# Mutations in a minibinder against a SUI1 homolog

The target was a homolog of the protein translation factor SUI1, from the TACK group of archaea. Its binding site ran along the helical N-terminal segment and onto nearby loops.

Target sequence: MSDILEDLLKGIYKESSLIKIRLEKRRGGTRYVTVIEGIDDKLFNHKELVSKLKTRLACGGTAKDGRLELQGDHRHKVREILIEMGFPPSNIIVEEG

Starting binder sequence: DIPLNKKEERFLRKFLRFIEATLAILQKADDQAGGKNPALKRIKKKLKRHGRKAKKHPVKSTLIKAQAAKHEAIRVMMAVVRAQ

The two are predicted to dock like this:
């Protein structure tokens, strides 16, 4: 019974979360950072998540101020990984920077 | 008050349906705890209030507050479930 409720709560969280993925241009250069917003840092371990993204995407990155940042333009690959994690495609907004 | 773009409006419509589902789960969790957890009662009221505000006045600020209330409600329910 409690396992069923926990699974339902996790599903409700993912179904009701708005995630934004955008590019941010770094000062002084033409380098871009992929910024991920909308993943709760109290329900998800941001350091663990960013570590997995860095490994899968072979890039640098950090968790900062409730956001995840990855070096380079990985917007679409991040979207695919979040879908694999169970976030609905319709809840993920990929913004053109 | 910053208005919602079309993607945010579409999300809000889906989100309001999930508020209803979340309130039903909060009621079920409160029933299983025998009505002994005032945090469940408090967060249910808060979530209902902010959901109604976001429905009535759909702008970024009401969406943000309703989402924060939903996140808090899920955290409270997860704590109750894990304590069982």
């Amino acid at each position: 019974m409690s396992d069923i409720l926990e699974d339902l709560l996790k599903g409700i969280y993912k179904e009701s979360s708005l995630i934004k993925i955008r590019l941010e241009k770094r000062r002084g250069g033409t380098r871009y950072v992929t910024v991920i917003e909308g993943i709760d840092d109290k329900l998800f371990n941001h350091k663990e998540l960013v570590s997995k993204l860095k490994t899968r995407l072979a890039c640098g990155g950090t968790a900062k101020d409730g956001r995840l940042e990855l070096q380079g333009d990985h917007r679409h690959k991040v979207r695919e990984i979040l879908i694999e994690m169970g976030f609905p495609p319709s809840n993920i907004i990929v913004e053109e920077g | 008050d910053i208005p919602l773009n079309k993607k945010e409006e579409r999300f809000l419509r889906k989100f309001l349906r999930f508020i209803e589902a979340t309130l039903a789960i909060l009621q079920k969790a409160d029933d299983q705890a025998g009505g002994k957890n005032p945090a469940l009662k408090r967060i249910k009221k808060k979530l209902k209030r902010h959901g109604r505000k976001a429905k009535k006045h759909p702008v970024k600020s009401t969406l943000i507050k309703a989402q924060a209330a939903k996140h808090e409600a899920i955290r409270v329910m997860m704590a109750v479930v894990r304590a069982q």

The 84-residue binder faced this site with helices 1 and 3. All structures and binding effects described here were predicted by computation, and none was measured. Each variant was made from, and compared with, the parent sequence, meaning the best binder up to that point.

## Variant 1: F15I

Binder residue F15, on helix 1, rested against target S16. When it became isoleucine, computed binding went down. The binder could not be placed reliably on the target, so the contacts offered no explanation.

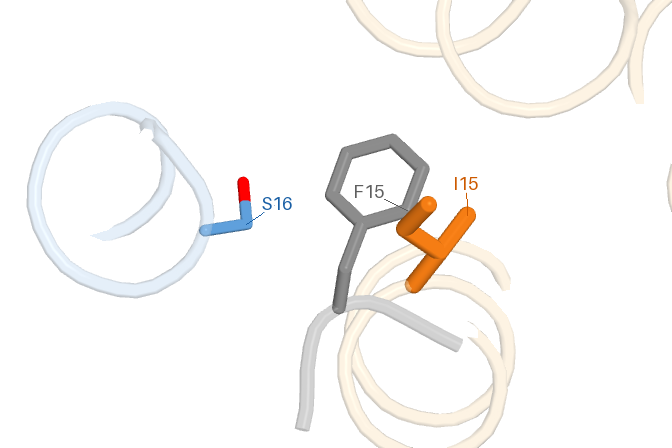
F15I beside target S16, with the old side chain in gray, the new one in orange and the target in blue. These views use one predicted model apiece and draw its polar contacts as dashes; the text counts only contacts that most of the models share.

## Variant 2: A21I and R75Y

On helix 1, A21 had no steady partner, while R75 on helix 3 formed a salt bridge with target D40 and touched target K42. Mutating both was predicted to be deleterious, and no dependable complex emerged. Losing the charge pair may have mattered, although the added bulk at position 21 could also have contributed.

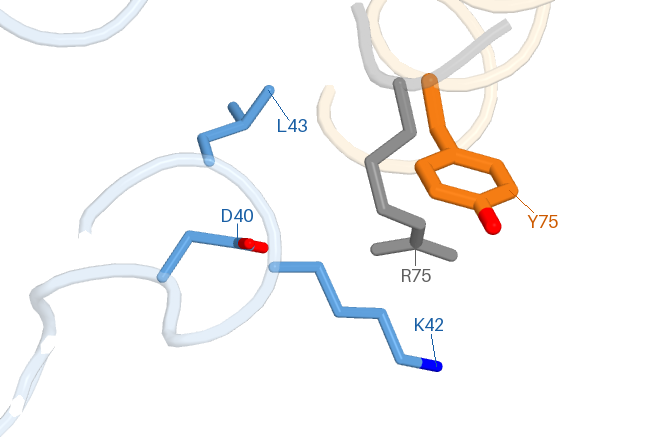
R75Y with target D40, K42 and L43.

## Variant 3: I74L

Leucine replaced I74, which lay on helix 3 against target I12, Y13 and L43. The modelled interface deteriorated, and the binding geometry became uncertain. The two side chains differ mainly in branching, which suggested a problem of shape in this particular parent sequence.

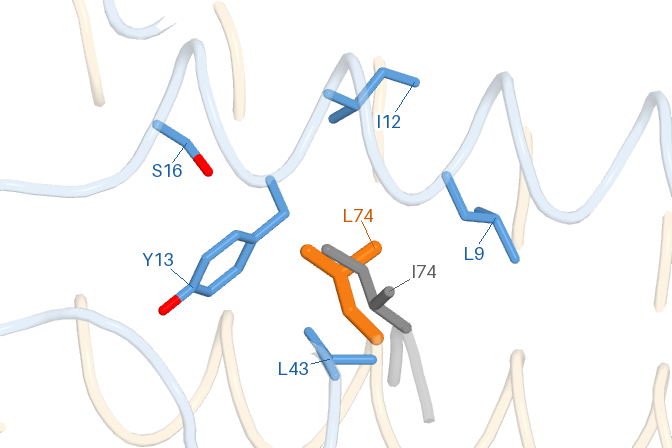
I74L among target L9, I12, Y13, S16 and L43.

## Variant 4: F11V and R75M

The ring of F11, on helix 1, covered target S16, S17, L18 and N91, and R75 paired with target D40. Replacing them brought a large predicted loss, with no trustworthy placement of the binder. Valine offers less surface than phenylalanine and methionine has no charge, so either mutation could have been responsible.

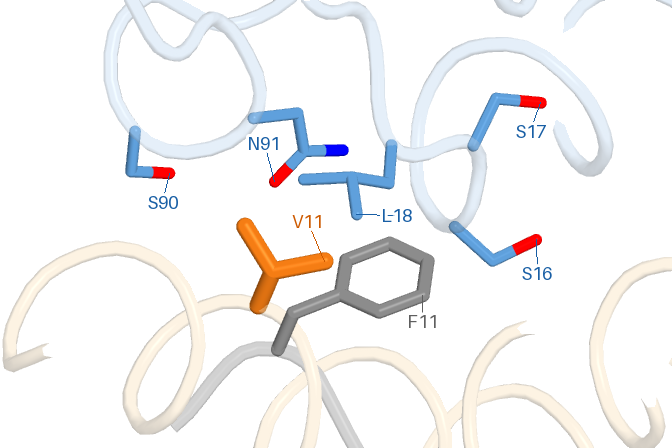
F11V near target S16, S17, L18, S90 and N91.

## Variant 5: K7R and E8K

Early in helix 1, K7 leaned on target I93 and E8 made a salt bridge with target K20. Computed binding fell with the double mutation, and the new contacts were unresolved. Lysine at position 8 may have repelled target K20, but its effect was not isolated.

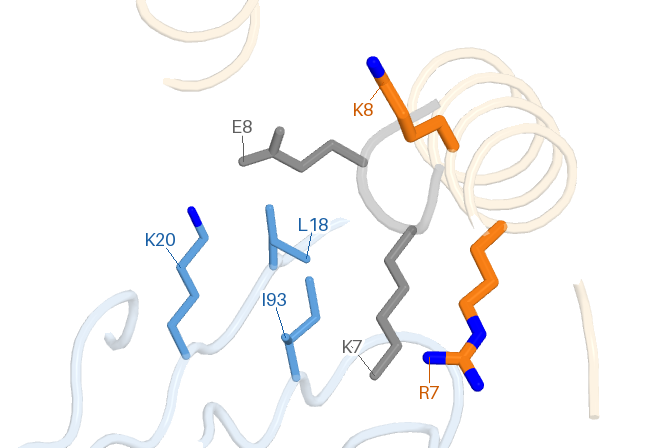
E8K and K7R laid onto the parent pose, with target L18, K20 and I93.

## Variant 6: I25R

Arginine took the place of I25, a helix 1 residue that sat against target L8, L9 and I12. The mutation was predicted to be strongly deleterious. No reliable complex was obtained, plausibly because this nonpolar patch could not compensate a charged group for the loss of its surrounding water.

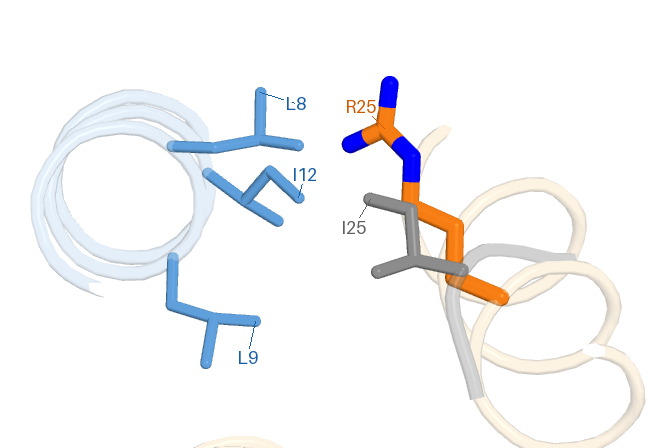
I25R facing target L8, L9 and I12.

## Variant 7: F18V and V81R

F18 on helix 1 contacted target I12, E15 and S16, and V81 near the end of helix 3 contacted target S2 and L5. Together the mutations gave a predicted loss and left the binder's position in doubt. Valine's low helix propensity or arginine's charge beside target L5 might each have contributed.

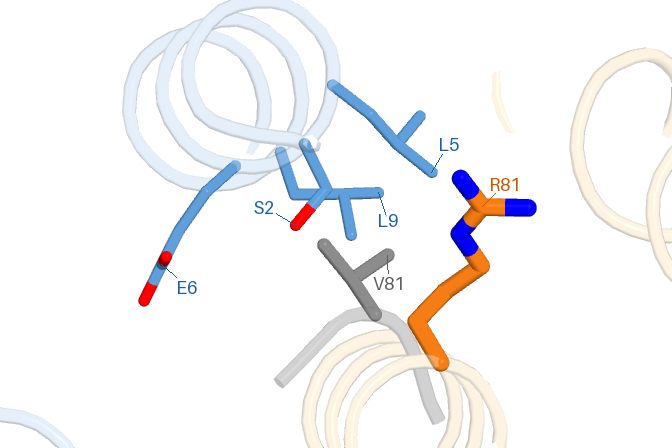
V81R with target S2, L5, E6 and L9.

## Variant 8: F11S

Here the only mutation put serine in place of the ring that spanned target S16, S17, L18 and N91. Computed binding went down, and no convincing arrangement of the complex remained. A small polar side chain probably could not supply the broad packing surface of phenylalanine.

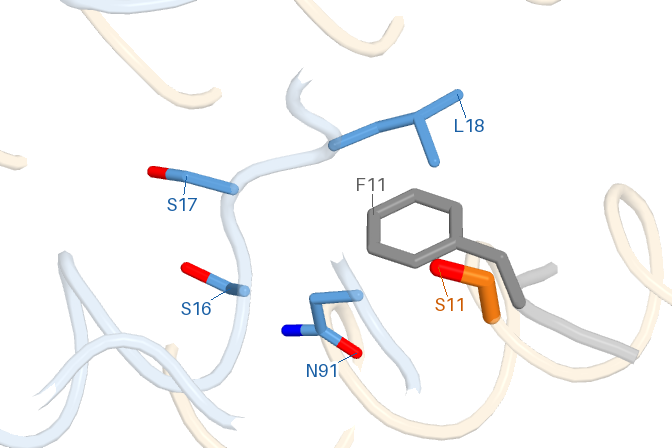
F11S laid onto the parent pose, beside target S16, S17, L18 and N91.

## Variant 9: F11H and L26A

Histidine replaced F11 over the same target patch, and alanine replaced L26, a helix 1 residue without a lasting target contact. The modelled interface deteriorated and was poorly defined. The more polar ring may have packed less well, or trimming L26 may have disturbed the binder's own fold.

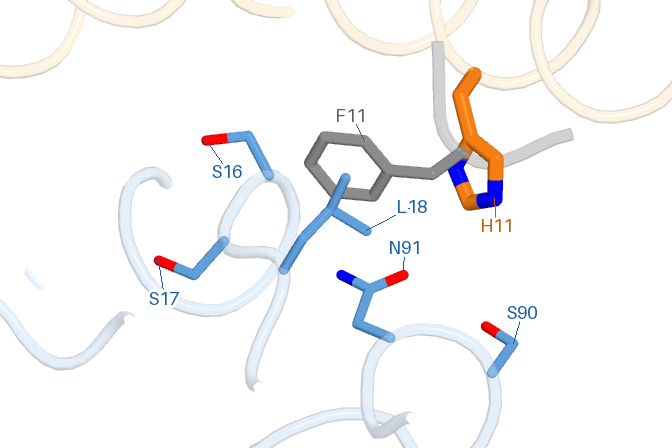
F11H near target S16, S17, L18, S90 and N91.

## Variant 10: F18L

F18, which lay against target I12, E15 and S16, became leucine. Computed binding went up, and F18L was carried into the parent sequence.

The leucine only grazed target E15, but contacts shifted elsewhere. Binder Q32 reached target L5, binder I74 reached target L9, and binder H71 hydrogen-bonded to target S17. Binder K70 lost its hydrogen bonds to target S17 and the backbone of target S16. The smaller side chain may have let the helices settle differently against the target.

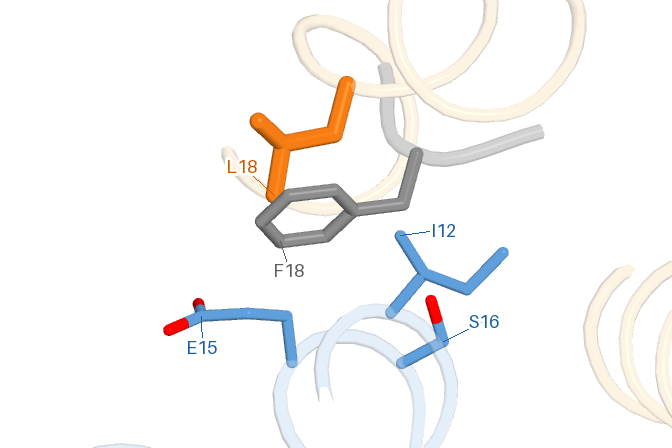
F18L with target I12, E15 and S16.

## Variant 11: I74L

In the new parent sequence, I74 touched target L9, I12, Y13 and L43. Substituting leucine produced a large predicted loss, and the binder had no well-defined position. Leucine's shape apparently did not suit this background either.

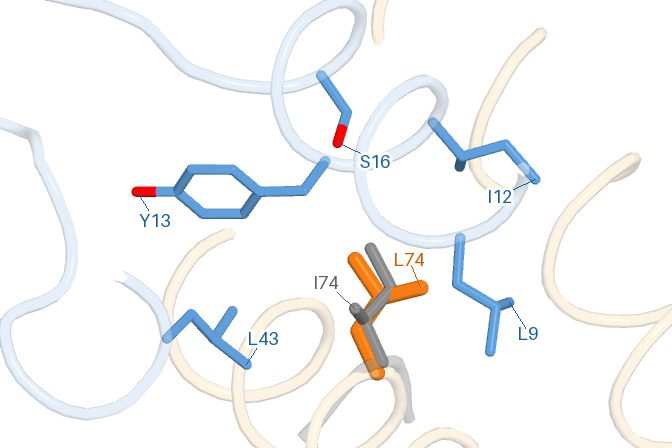
I74L surrounded by target L9, I12, Y13, S16 and L43.

## Variant 12: F11I and F15Y

Both phenylalanines met target S16, and F11 also covered target S17, L18 and N91. With the two mutations, the modelled interface deteriorated sharply. Y15 still touched target S16, but I11 had no steady partner. Binder K14 lost its hydrogen bond to target N91, and binder Q32 and I74 left target L5 and L9, respectively. Lost packing at position 11 was a plausible cause, though F15Y was not tested alone.

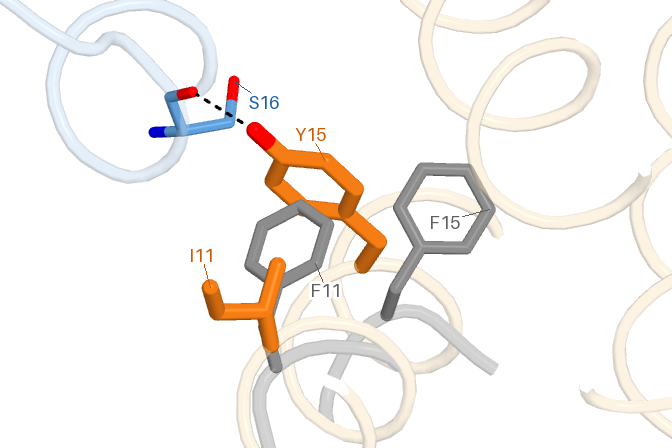
F11I and F15Y beside target S16, with the old binder laid onto the new pose.

## Variant 13: F15L and D30Y

F15 bordered target S16, whereas D30, farther along helix 1, made no consistent target contact. This pair of mutations was predicted to be deleterious. L15 merely brushed target S16, and Y30 found no partner. Binder K14 switched from target S90 and N91 to target E15, which binder L18 also contacted, while F11 left target S17. Helix 1 may have shifted, but neither mutation could be singled out.

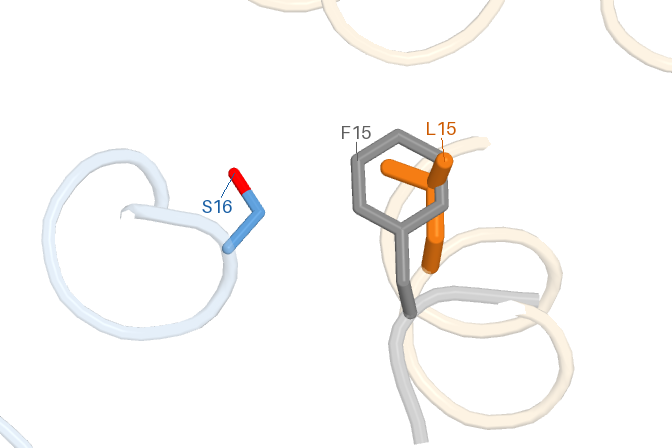
F15L next to target S16.

## Variant 14: K7R and F11R

Arginines replaced K7, which touched target I93, and F11, which covered the patch around target L18. Computed binding dropped steeply. R7 held no steady contact and R11 scarcely reached target L18. Binder K14 again traded target S90 and N91 for target E15, and binder Q32 left target L5. As in the other F11 variants, losing the nonpolar ring probably contributed, although K7R may have shared the cost.

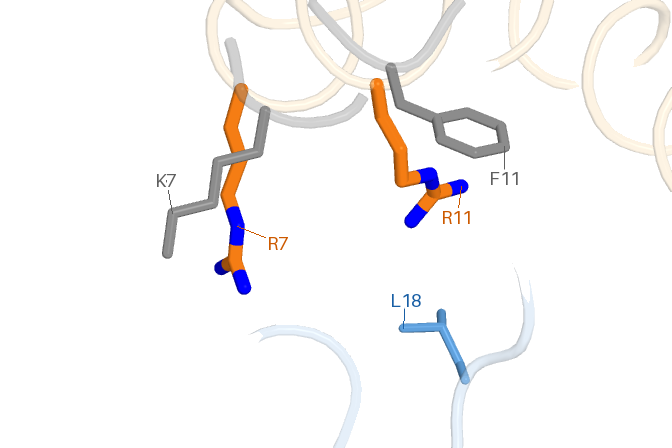
F11R and K7R with target L18, the old binder laid onto the new pose.

## Variant 15: F15I and K70L

F15 and the helix 3 residue K70 both lay against target S16, and the lysine also hydrogen-bonded to it. Their replacement gave a large predicted gain, and both mutations joined F18L in the parent sequence.

I15 kept the contact with target S16, while L70 lightly touched target I12 and S16. Binder L18 gained target I12, binder K14 moved from target S90 to target E15, and F11 gave up target S17 and N91. A more nonpolar surface around target I12 may have outweighed the lost hydrogen bonds. F15I alone had been unfavorable, but in a different parent sequence, so the gain could be assigned only to the pair.

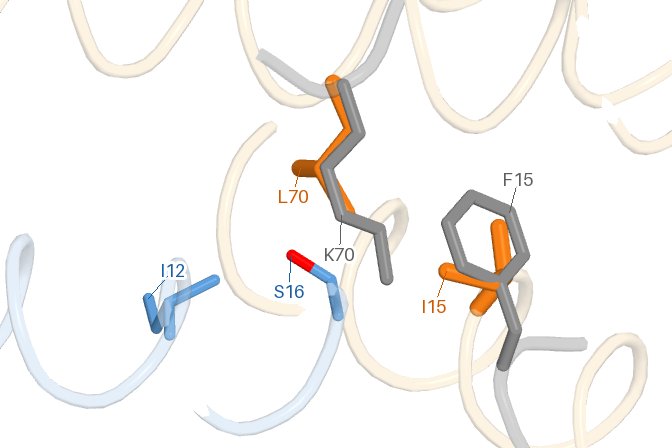
K70L and F15I with target I12 and S16.

## Variant 16: H71Q and R75K

On helix 3, H71 lay against target Y13, S16 and S17 and hydrogen-bonded to target S16. R75 paired with target D40 and touched target K42 and L43. The mutations were predicted to be strongly deleterious.

Q71 still formed hydrogen bonds and K75 kept the salt bridge, but their packing was reduced, and binder I74 lost target Y13 and L43. Preserving polar bonds seemed insufficient without the flat imidazole and guanidinium groups, whose separate contributions remained unknown.

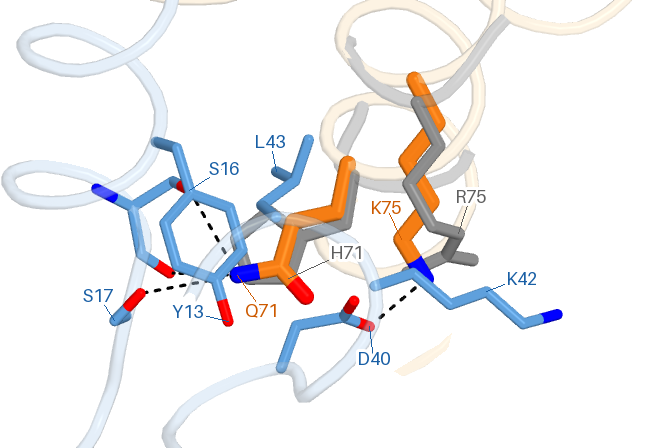
H71Q and R75K with target Y13, S16, S17, D40, K42 and L43.

## Variant 17: I74L and M77A

I74 contacted target L9, I12, Y13 and L43, and M77, a turn along helix 3, also touched target L9. The combination was predicted to be roughly neutral. Both new residues retained the same partners, so either the mutations mattered little or their effects cancelled.

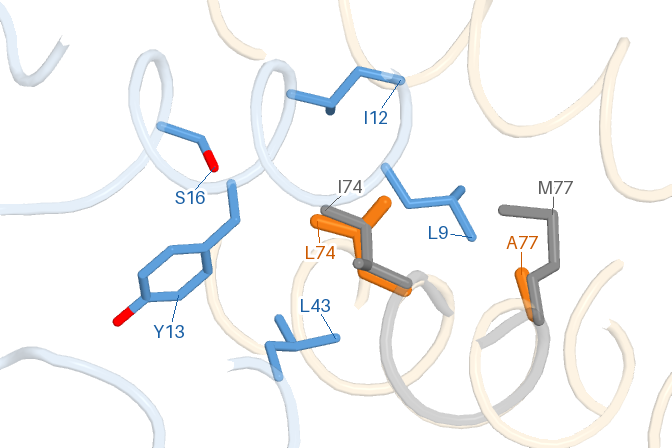
I74L and M77A near target L9, I12, Y13, S16 and L43.

## Variant 18: I74L

With M77 retained, leucine replaced I74 amid target L9, I12, Y13 and L43. The modelled interface improved, and I74L entered the parent sequence.

L74 kept those partners, binder L70 settled against target I12, and binder K14 lost its hydrogen bond to the backbone of target E15. Since I74L had been unfavorable before F15I and K70L, that pair probably created a setting that suited leucine. Comparison with variant 17 also suggested that M77A had cancelled the benefit.

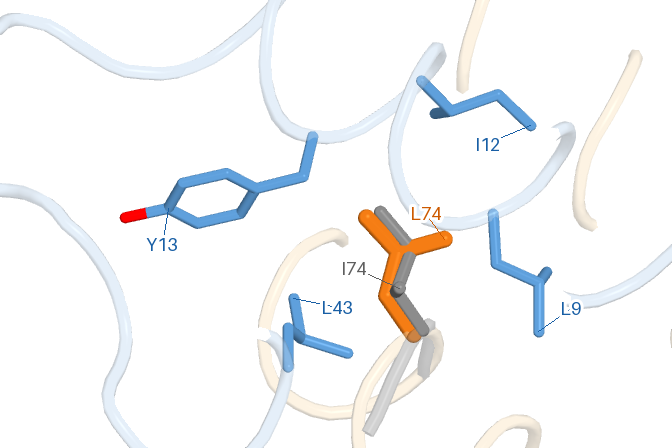
I74L against target L9, I12, Y13 and L43.

## Variant 19: V81N

Asparagine replaced V81, which rested on target S2 and L5. Computed binding was essentially unchanged, and the parent sequence kept valine. N81 preserved the packing and hydrogen-bonded to the backbone of target S2, while binder R82 lost its bond to the backbone of target L43. These changes may have balanced.

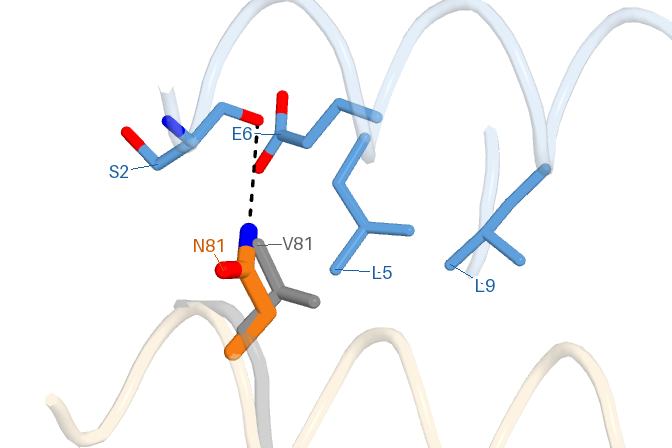
V81N beside target S2, L5, E6 and L9.

## The final design

The best design carried F15I, F18L, K70L and I74L. It showed a large predicted gain over the start, with a confidently modelled interface.

Final binder sequence: DIPLNKKEERFLRKILRLIEATLAILQKADDQAGGKNPALKRIKKKLKRHGRKAKKHPVKSTLIKAQAALHEALRVMMAVVRAQ

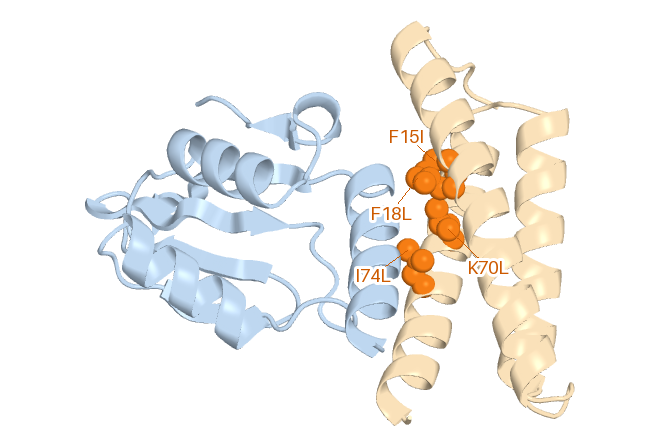
The final complex, with the target in pale blue, the binder in pale orange and the side chains that differ from the start as orange spheres.

## What this target wants from a binder

The predictions favored a nonpolar surface along the target's N-terminal helix. Binder L18 and L70 met target I12, binder I25 met target L8, and binder L74 sat among target L9, I12, Y13 and L43. Binder M77 and M78 covered target L9, with methionine apparently preferable to alanine at 77. Context mattered: I15 was favored only in combination with L70 and L18, and L74 only once all three were present.

Around this core, the predictions favored phenylalanine at binder position 11, over target S16 and L18. They also favored keeping H71 and R75 together, combining packing with hydrogen bonds to target S16 and a salt bridge to target D40. Binder K14 and R82 paired with target E15 and E6 in the final model, though neither was varied. Position 81 accepted valine or asparagine.

The predictions argued against a charged side chain such as arginine at 25 and against replacing F11. Less certainly, because other mutations accompanied them, they also disfavored reversing the charge of E8 and replacing H71 or R75, even with residues that kept their polar bonds.